Client: What is the target, and where does the binder sit?

Consultant: It is an acyl-CoA thioesterase, or possibly one domain of it. The site spans an exposed strand edge, the loop after it and nearby tyrosines. All structures and outcomes here are computed predictions, and real binding may differ.

Client: The target sequence is: MKKARATFRVRYGETDRMGGVYYANYVAWFEMGRSALMREAGCPYSQLEKDGCILPVVEAYCKYRYPARYDDHLVMETWLTRLSKRDLTFSYRILRDGRVLAEGYTRHIPVDPEGRRICVPSHLFPLLEPYLDISGV

The starting minibinder is: GLDMKRFFEAWKKFDDVADEKGLEGALSGEVKIYYSKKKKKFVIDDVLELKVGDLVLRVDLRGKPEEELNKLFNEFMEKAEKIIEKLKQ

Co-folded model of the target and the binder:
Amino acid sequence: MKKARATFRVRYGETDRMGGVYYANYVAWFEMGRSALMREAGCPYSQLEKDGCILPVVEAYCKYRYPARYDDHLVMETWLTRLSKRDLTFSYRILRDGRVLAEGYTRHIPVDPEGRRICVPSHLFPLLEPYLDISGV
Amino acid sequence: GLDMKRFFEAWKKFDDVADEKGLEGALSGEVKIYYSKKKKKFVIDDVLELKVGDLVLRVDLRGKPEEELNKLFNEFMEKAEKIIEKLKQ
């Protein structure tokens, strides 16, 4: 099973932009991770949308254990834990020097541009299957 | 809403104190955002926890009425902040 990896540095504004919801940074970083995975797999969101498939988040979960600090070097690991015609789930892990700062998942349901529910396009399965972990890890 | 800036500051302070004192533990939380068929809207389920050694301080904010959320959060934060200050000394 493949995991997409992205590295980034925490920006000054991200530590103070919480407003009252600190975990929002981690959820936003999750989006960066799944975007990188889709791009690496050869099915970037930009192309998916041109093909009439939009993947909104319908459920999100984040467990946040340790704070990220300005100028930290972080690694985002992203993979899939569910891939079906009806929905898909990305899982995430954010690490600093091997220590897991946060982890979670997002569940997505495919819709057309009018918001009507559709199936996950069949051509995505061979592209995304290498990232699928059904073992529960 | 809840004063999550207060939580964030305590979170950083605990992390620093634990590092300095060589303590195992975390001030942490978990959040789930999903559509509730019963409430016909998206909900946010939040739980906060401070764990250090045998000490576990936990507040479950899931499903609480709006008028109770601030009270429960403030009570958790007051206790957590006191624990952090004692650990620093």
């Amino acid at each position: 099973m493949k995991k997409a990896r992205a590295t980034f540095r925490v920006r000054y504004g991200e530590t103070d932009r919480m407003g009252g919801v600190y975990y929002a940074n981690y959820v936003a970083w999750f989006e960066m991770g799944r975007s990188a995975l889709m791009r690496e797999a050869g099915c970037p969101y930009s192309q998916l949308e041109k093909d009439g498939c939009i993947l909104p988040v319908v459920e999100a979960y984040c467990k946040y254990r340790y704070p990220a600090r300005y100028d930290d070097h972080l690694v985002m690991e992203t993979w899939l834990t569910r891939l079906s015609k009806r929905d898909l789930t990305f899982s995430y892990r954010i690490l600093r020097d091997g220590r897991v700062l946060a982890e979670g998942y997002t569940r997505h349901i495919p819709v057309d541009p009018e918001g009507r529910r559709i199936c996950v396009p069949s051509h995505l399965f061979p592209l995304l299957e290498p990232y699928l972990d059904i073992s529960g890890v | 809403g809840l004063d999550m800036k207060r939580f964030f500051e305590a979170w950083k302070k605990f992390d620093d104190v634990a590092d300095e004192k060589g303590l195992e533990g975390a001030l942490s939380g978990e959040v789930k955002i999903y559509y509730s068929k019963k409430k016909k809207k998206f909900v946010i389920d939040d739980v906060l926890e401070l764990k250090v050694g045998d000490l576990v301080l936990r507040v479950d904010l899931r499903g609480k009425p709006e008028e109770e959320l601030n009270k429960l959060f403030n009570e958790f934060m007051e206790k957590a902040e006191k624990i952090i200050e004692k650990l620093k000394q």

How do they meet?

Consultant: The binder's first strand pairs with the target's backbone at Ala60, Cys62 and Tyr64. Its first helix lies against the target's Tyr64 to Arg69 stretch.

Client: Does L48F do anything to binding?

Consultant: Not really, it is predicted to be neutral, so the parent, our best design so far, stays. Leu48, on the binder's second strand, only grazes target Tyr64. Phenylalanine makes no lasting contact, though neighboring packing shifts.

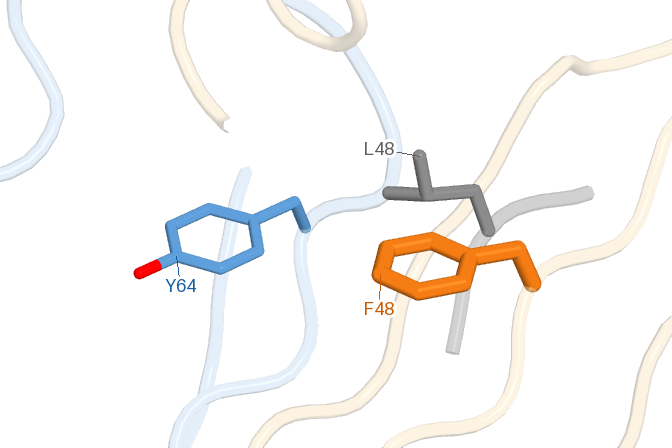
L48F near target Tyr64, with the old side chain gray, the new one orange and target residues blue. Each close-up shows one of several predicted models, with close polar atoms joined by dashes; the text goes by what most predictions agree on, which may be fewer bonds.

Client: What happens to affinity with Y35L?

Consultant: Predicted affinity falls, so we drop it. Both residues at this first-strand position merely brush target Val58, leaving the loss unexplained.

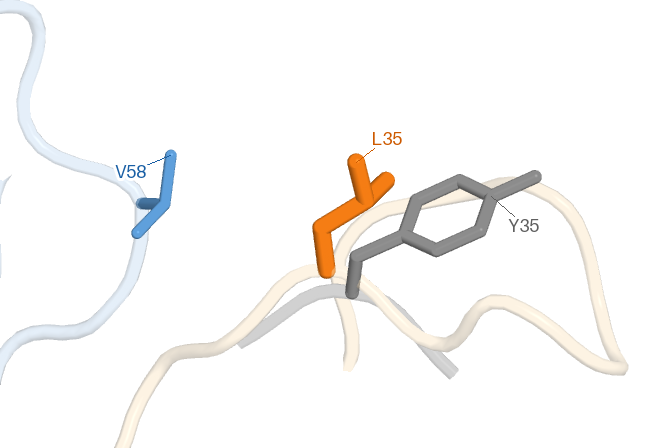
Y35L beside target Val58.

Client: Which binds more strongly, F8H or the parent?

Consultant: They look equivalent in the model, so the parent stays. Phe8, in the first helix, hardly reaches target Thr15. Histidine rests against target Tyr22, and binder Lys5 meets target Met18, without evident benefit.

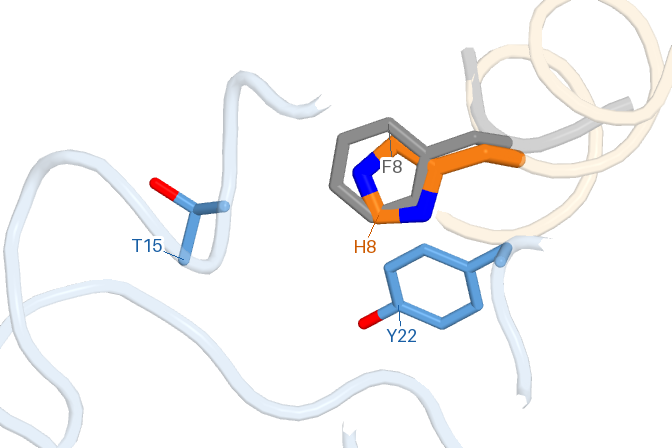
F8H with target Thr15 and Tyr22.

Client: Does combining L2Y, F7E and I33V gain or lose affinity?

Consultant: It loses a great deal of predicted affinity and is discarded. Loop position 2 has no stable contact either way, and Val33 preserves the backbone bond to target Ala60. Glu7 trades aromatic packing on target Tyr64 for a hydrogen bond, while binder Lys12 loses hold of target Pro67 and Arg69. No single edit can be blamed.

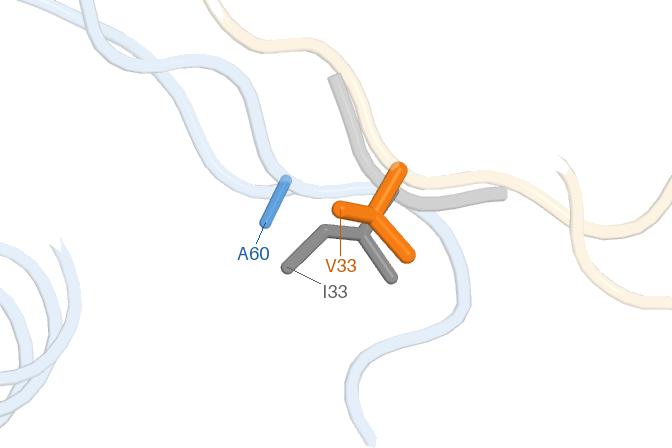
I33V beside target Ala60.

Client: If we make D15M, do we lose affinity?

Consultant: Yes, predicted affinity falls sharply, so Asp15 stays. This helix residue lies against target Pro67 and forms salt bridges with Arg69 and Arg99. Uncharged methionine cannot replace those, which may explain why the variant has no reliable modelled placement.

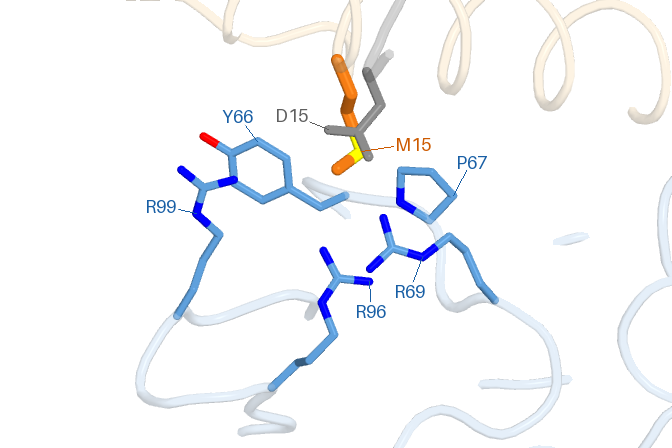
D15M with target Tyr66, Pro67, Arg69, Arg96 and Arg99.

Client: Does E30I bind less well than the parent?

Consultant: Yes, far less well by prediction, so we keep Glu30. From the pairing strand, it hydrogen-bonds to target Tyr61 and lies against that ring and Lys63. Isoleucine lacks the reach and polar tip, plausibly why the model cannot place this variant with confidence.

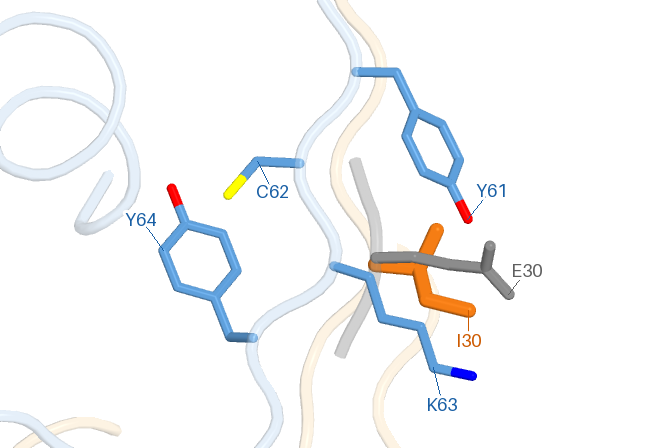
E30I with target Tyr61, Cys62, Lys63 and Tyr64.

Client: Does K32I affect binding?

Consultant: Yes, it is expected to weaken it greatly, and is rejected. Lys32, on the same strand, packs against target Glu59 and forms a salt bridge with it. Isoleucine touches Glu59 and Tyr61 but loses the bridge, and packing shifts elsewhere. A wholly nonpolar group may suit that acidic neighbor poorly.

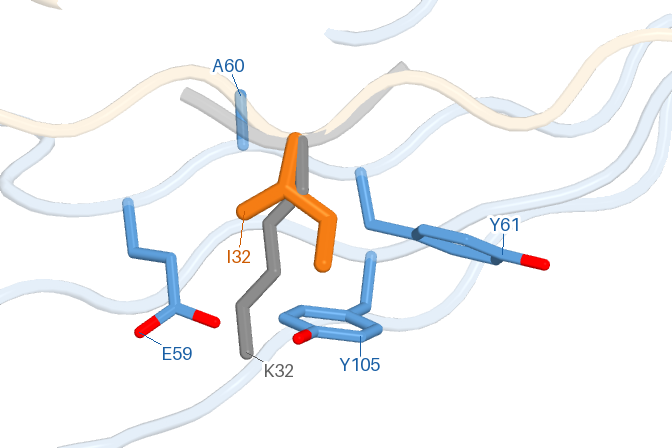
K32I with target Glu59, Ala60, Tyr61 and Tyr105.

Client: What does D46S do to affinity?

Consultant: Predicted affinity holds steady, and the parent is unchanged. Asp46, on the second strand, only skims target Tyr23 and Tyr64, so serine probably gives up little by losing touch.

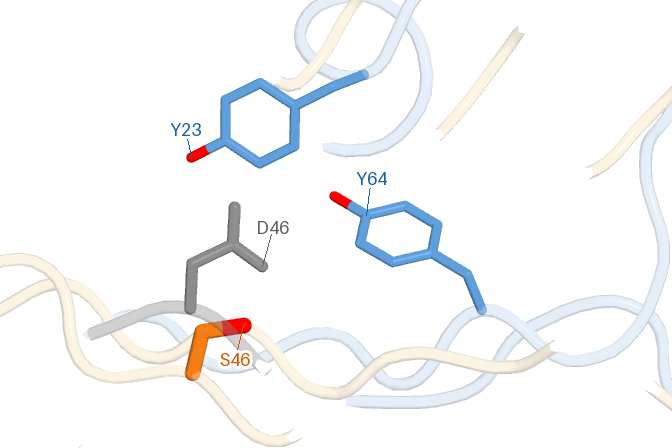
D46S near target Tyr23 and Tyr64.

Client: How does F7Y rank against the parent?

Consultant: The parent is predicted to bind more strongly, and stays. Both rings pack against target Tyr64, and the variant even adds a salt bridge from binder Asp19 to target Arg99. The extra hydroxyl may be awkward here, but the contacts don't establish that.

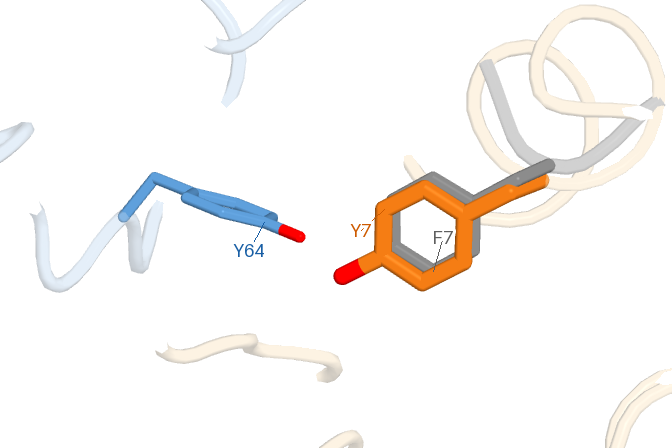
F7Y beside target Tyr64.

Client: Does F42I gain or lose affinity?

Consultant: It gains predicted affinity and becomes the parent. Phe42, on the second strand, scarcely touches target Val58, and isoleucine has no persistent contact. The benefit may be indirect, perhaps because β-branched residues suit strands.

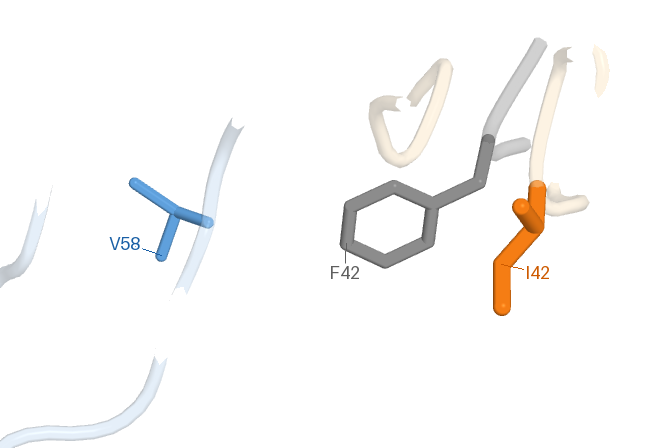
F42I near target Val58.

Client: Would D16G cost us affinity?

Consultant: Yes, predicted affinity falls, so Asp16 stays. Glycine removes its salt bridge to target Arg69, and the hydrogen bond from binder Lys12's backbone to that arginine also disappears. Glycine may loosen the helix too.

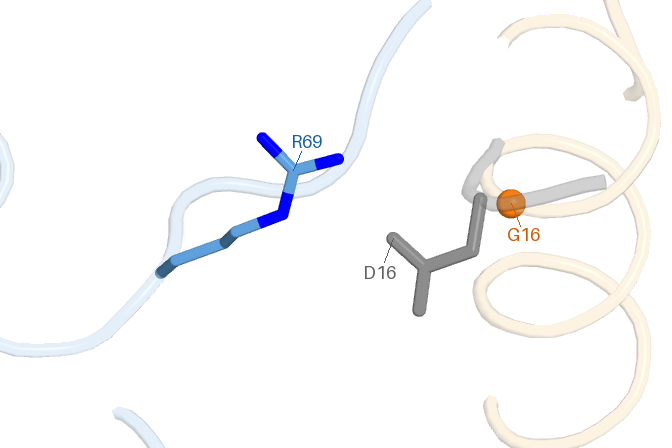
D16G beside target Arg69.

Client: Does A26T bind less well than the parent?

Consultant: No, it is predicted to bind better, and we carry it forward. Both residues pack against target Tyr66 from the first strand. The larger threonine may fit the ring more snugly or steady the strand.

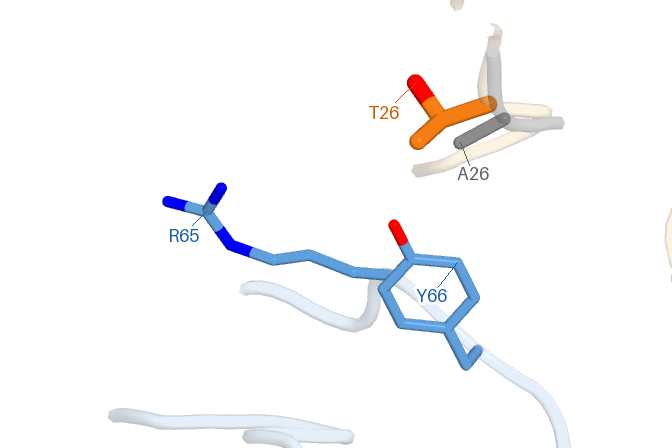
A26T with target Arg65 and Tyr66.

Client: Does E9L do anything to binding?

Consultant: Yes, it weakens predicted binding, so we drop it. Neither residue at this helix position keeps contact with the target, so the interface offers no explanation.

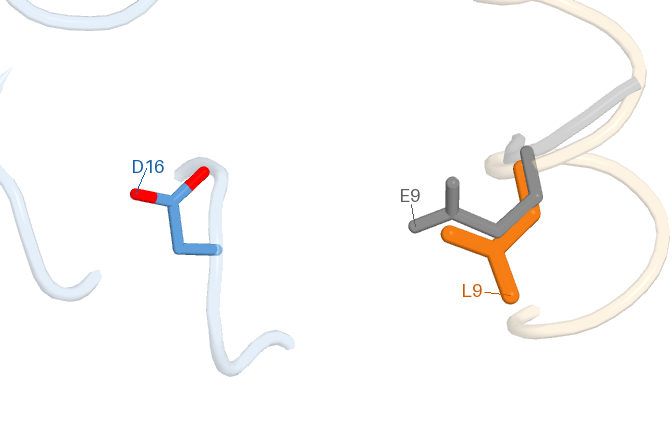
E9L with target Asp16.

Client: What happens when W11M, K12R and D19N go in together?

Consultant: Predicted affinity rises, and this becomes the parent. Methionine keeps tryptophan's packing along target Tyr64, Arg65, Tyr66 and Pro67, but gives up Tyr22 and a hydrogen bond to Arg65's backbone. Arg12 retains lysine's contacts with target Pro67 and Arg69, and position 19 has no stable contact either way. Binder Phe8 now reaches target Tyr64, while binder Val31 stops packing on target Cys62. Flexible methionine may let the helix settle better, but the credit belongs to the set.

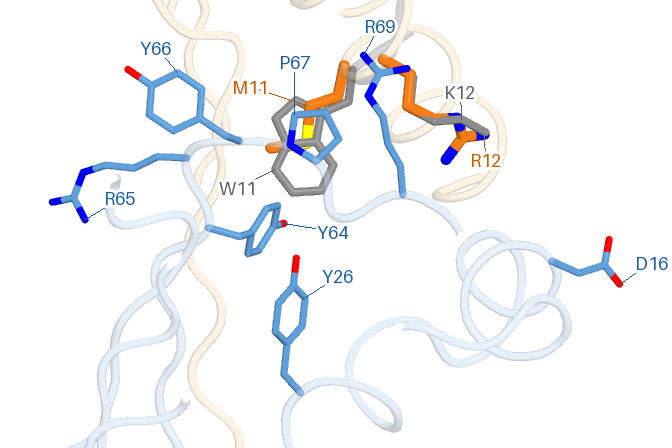
W11M and K12R with target Asp16, Tyr26, Tyr64, Arg65, Tyr66, Pro67 and Arg69.

Client: Which is stronger, the parent or a variant with M4L, I33V and D46E?

Consultant: The parent, by prediction, so it stays. Position 4 moves from target Tyr22 to Tyr23. Shorter Val33 keeps its backbone bond but loses Tyr23, and longer Glu46 loses the hydrogen bond that Asp46 makes to Tyr22 in this parent. Poorer fit around these tyrosines is plausible, though the edits cannot be separated.

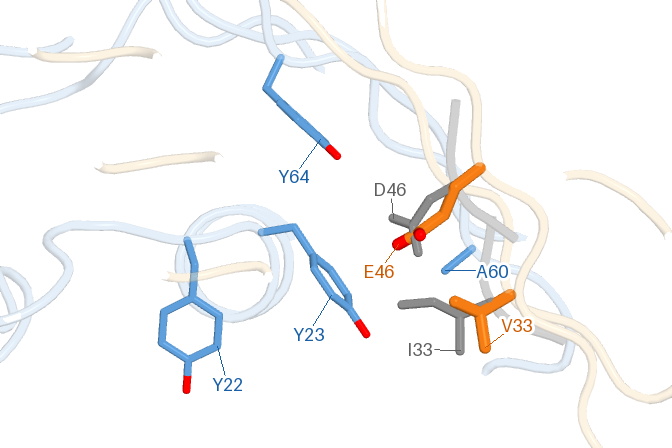
I33V and D46E with target Tyr22, Tyr23, Ala60 and Tyr64.

Client: Does K32T gain or lose affinity?

Consultant: Neither; predicted affinity is conserved, and we keep Lys32. In this parent, lysine packs against target Glu59 without a salt bridge, and threonine does likewise. Its hydroxyl may suit the acid better than isoleucine does, although those variants have different parents.

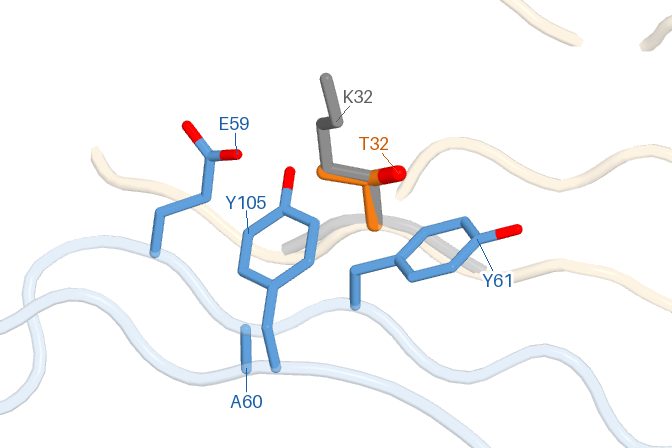
K32T with target Glu59, Ala60, Tyr61 and Tyr105.

Client: Which design is best overall?

Consultant: The one carrying W11M, K12R, D19N, A26T and F42I. It has a confidently modelled interface and is predicted to bind far better than the start.

Its sequence is: GLDMKRFFEAMRKFDDVANEKGLEGTLSGEVKIYYSKKKKKIVIDDVLELKVGDLVLRVDLRGKPEEELNKLFNEFMEKAEKIIEKLKQ

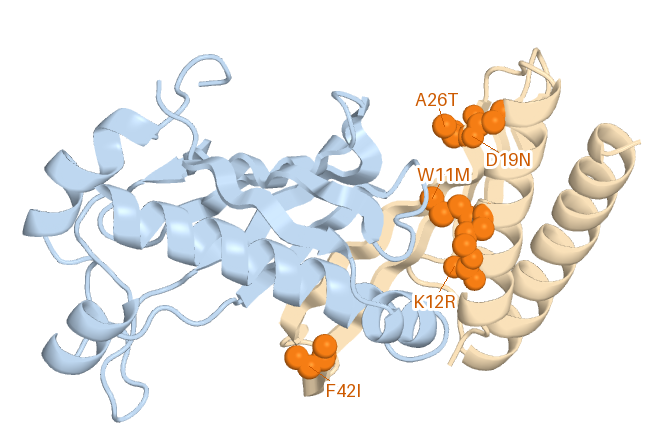
The final complex, with the target pale blue, the binder pale orange and side chains that differ from the start as orange spheres.

Client: So what does this target want from a binder?

Consultant: The predictions favor a strand whose Gly29, Val31 and Ile33 pair with the target's backbone at Tyr64, Cys62 and Ala60. Alongside, they favor binder Glu30 against target Tyr61 and Lys63, a polar residue at 32 facing target Glu59, threonine at 26 against target Tyr66, and isoleucine at 42.

On the helix, they favor acidic Asp15 and Asp16 facing target Arg69, Phe7 against target Tyr64, and Met11 and Arg12 along the target's loop, as part of a set with Asn19. Binder Met4, Phe8, Ile33, Ile44 and Asp46 meet the target's Tyr22 and Tyr23 patch, though positions 8 and 46 tolerate substitution in an earlier parent.

They argue against nonpolar replacements at binder positions 15, 30 and 32, glycine at 16, tyrosine at 7, and leucine at 9 or 35.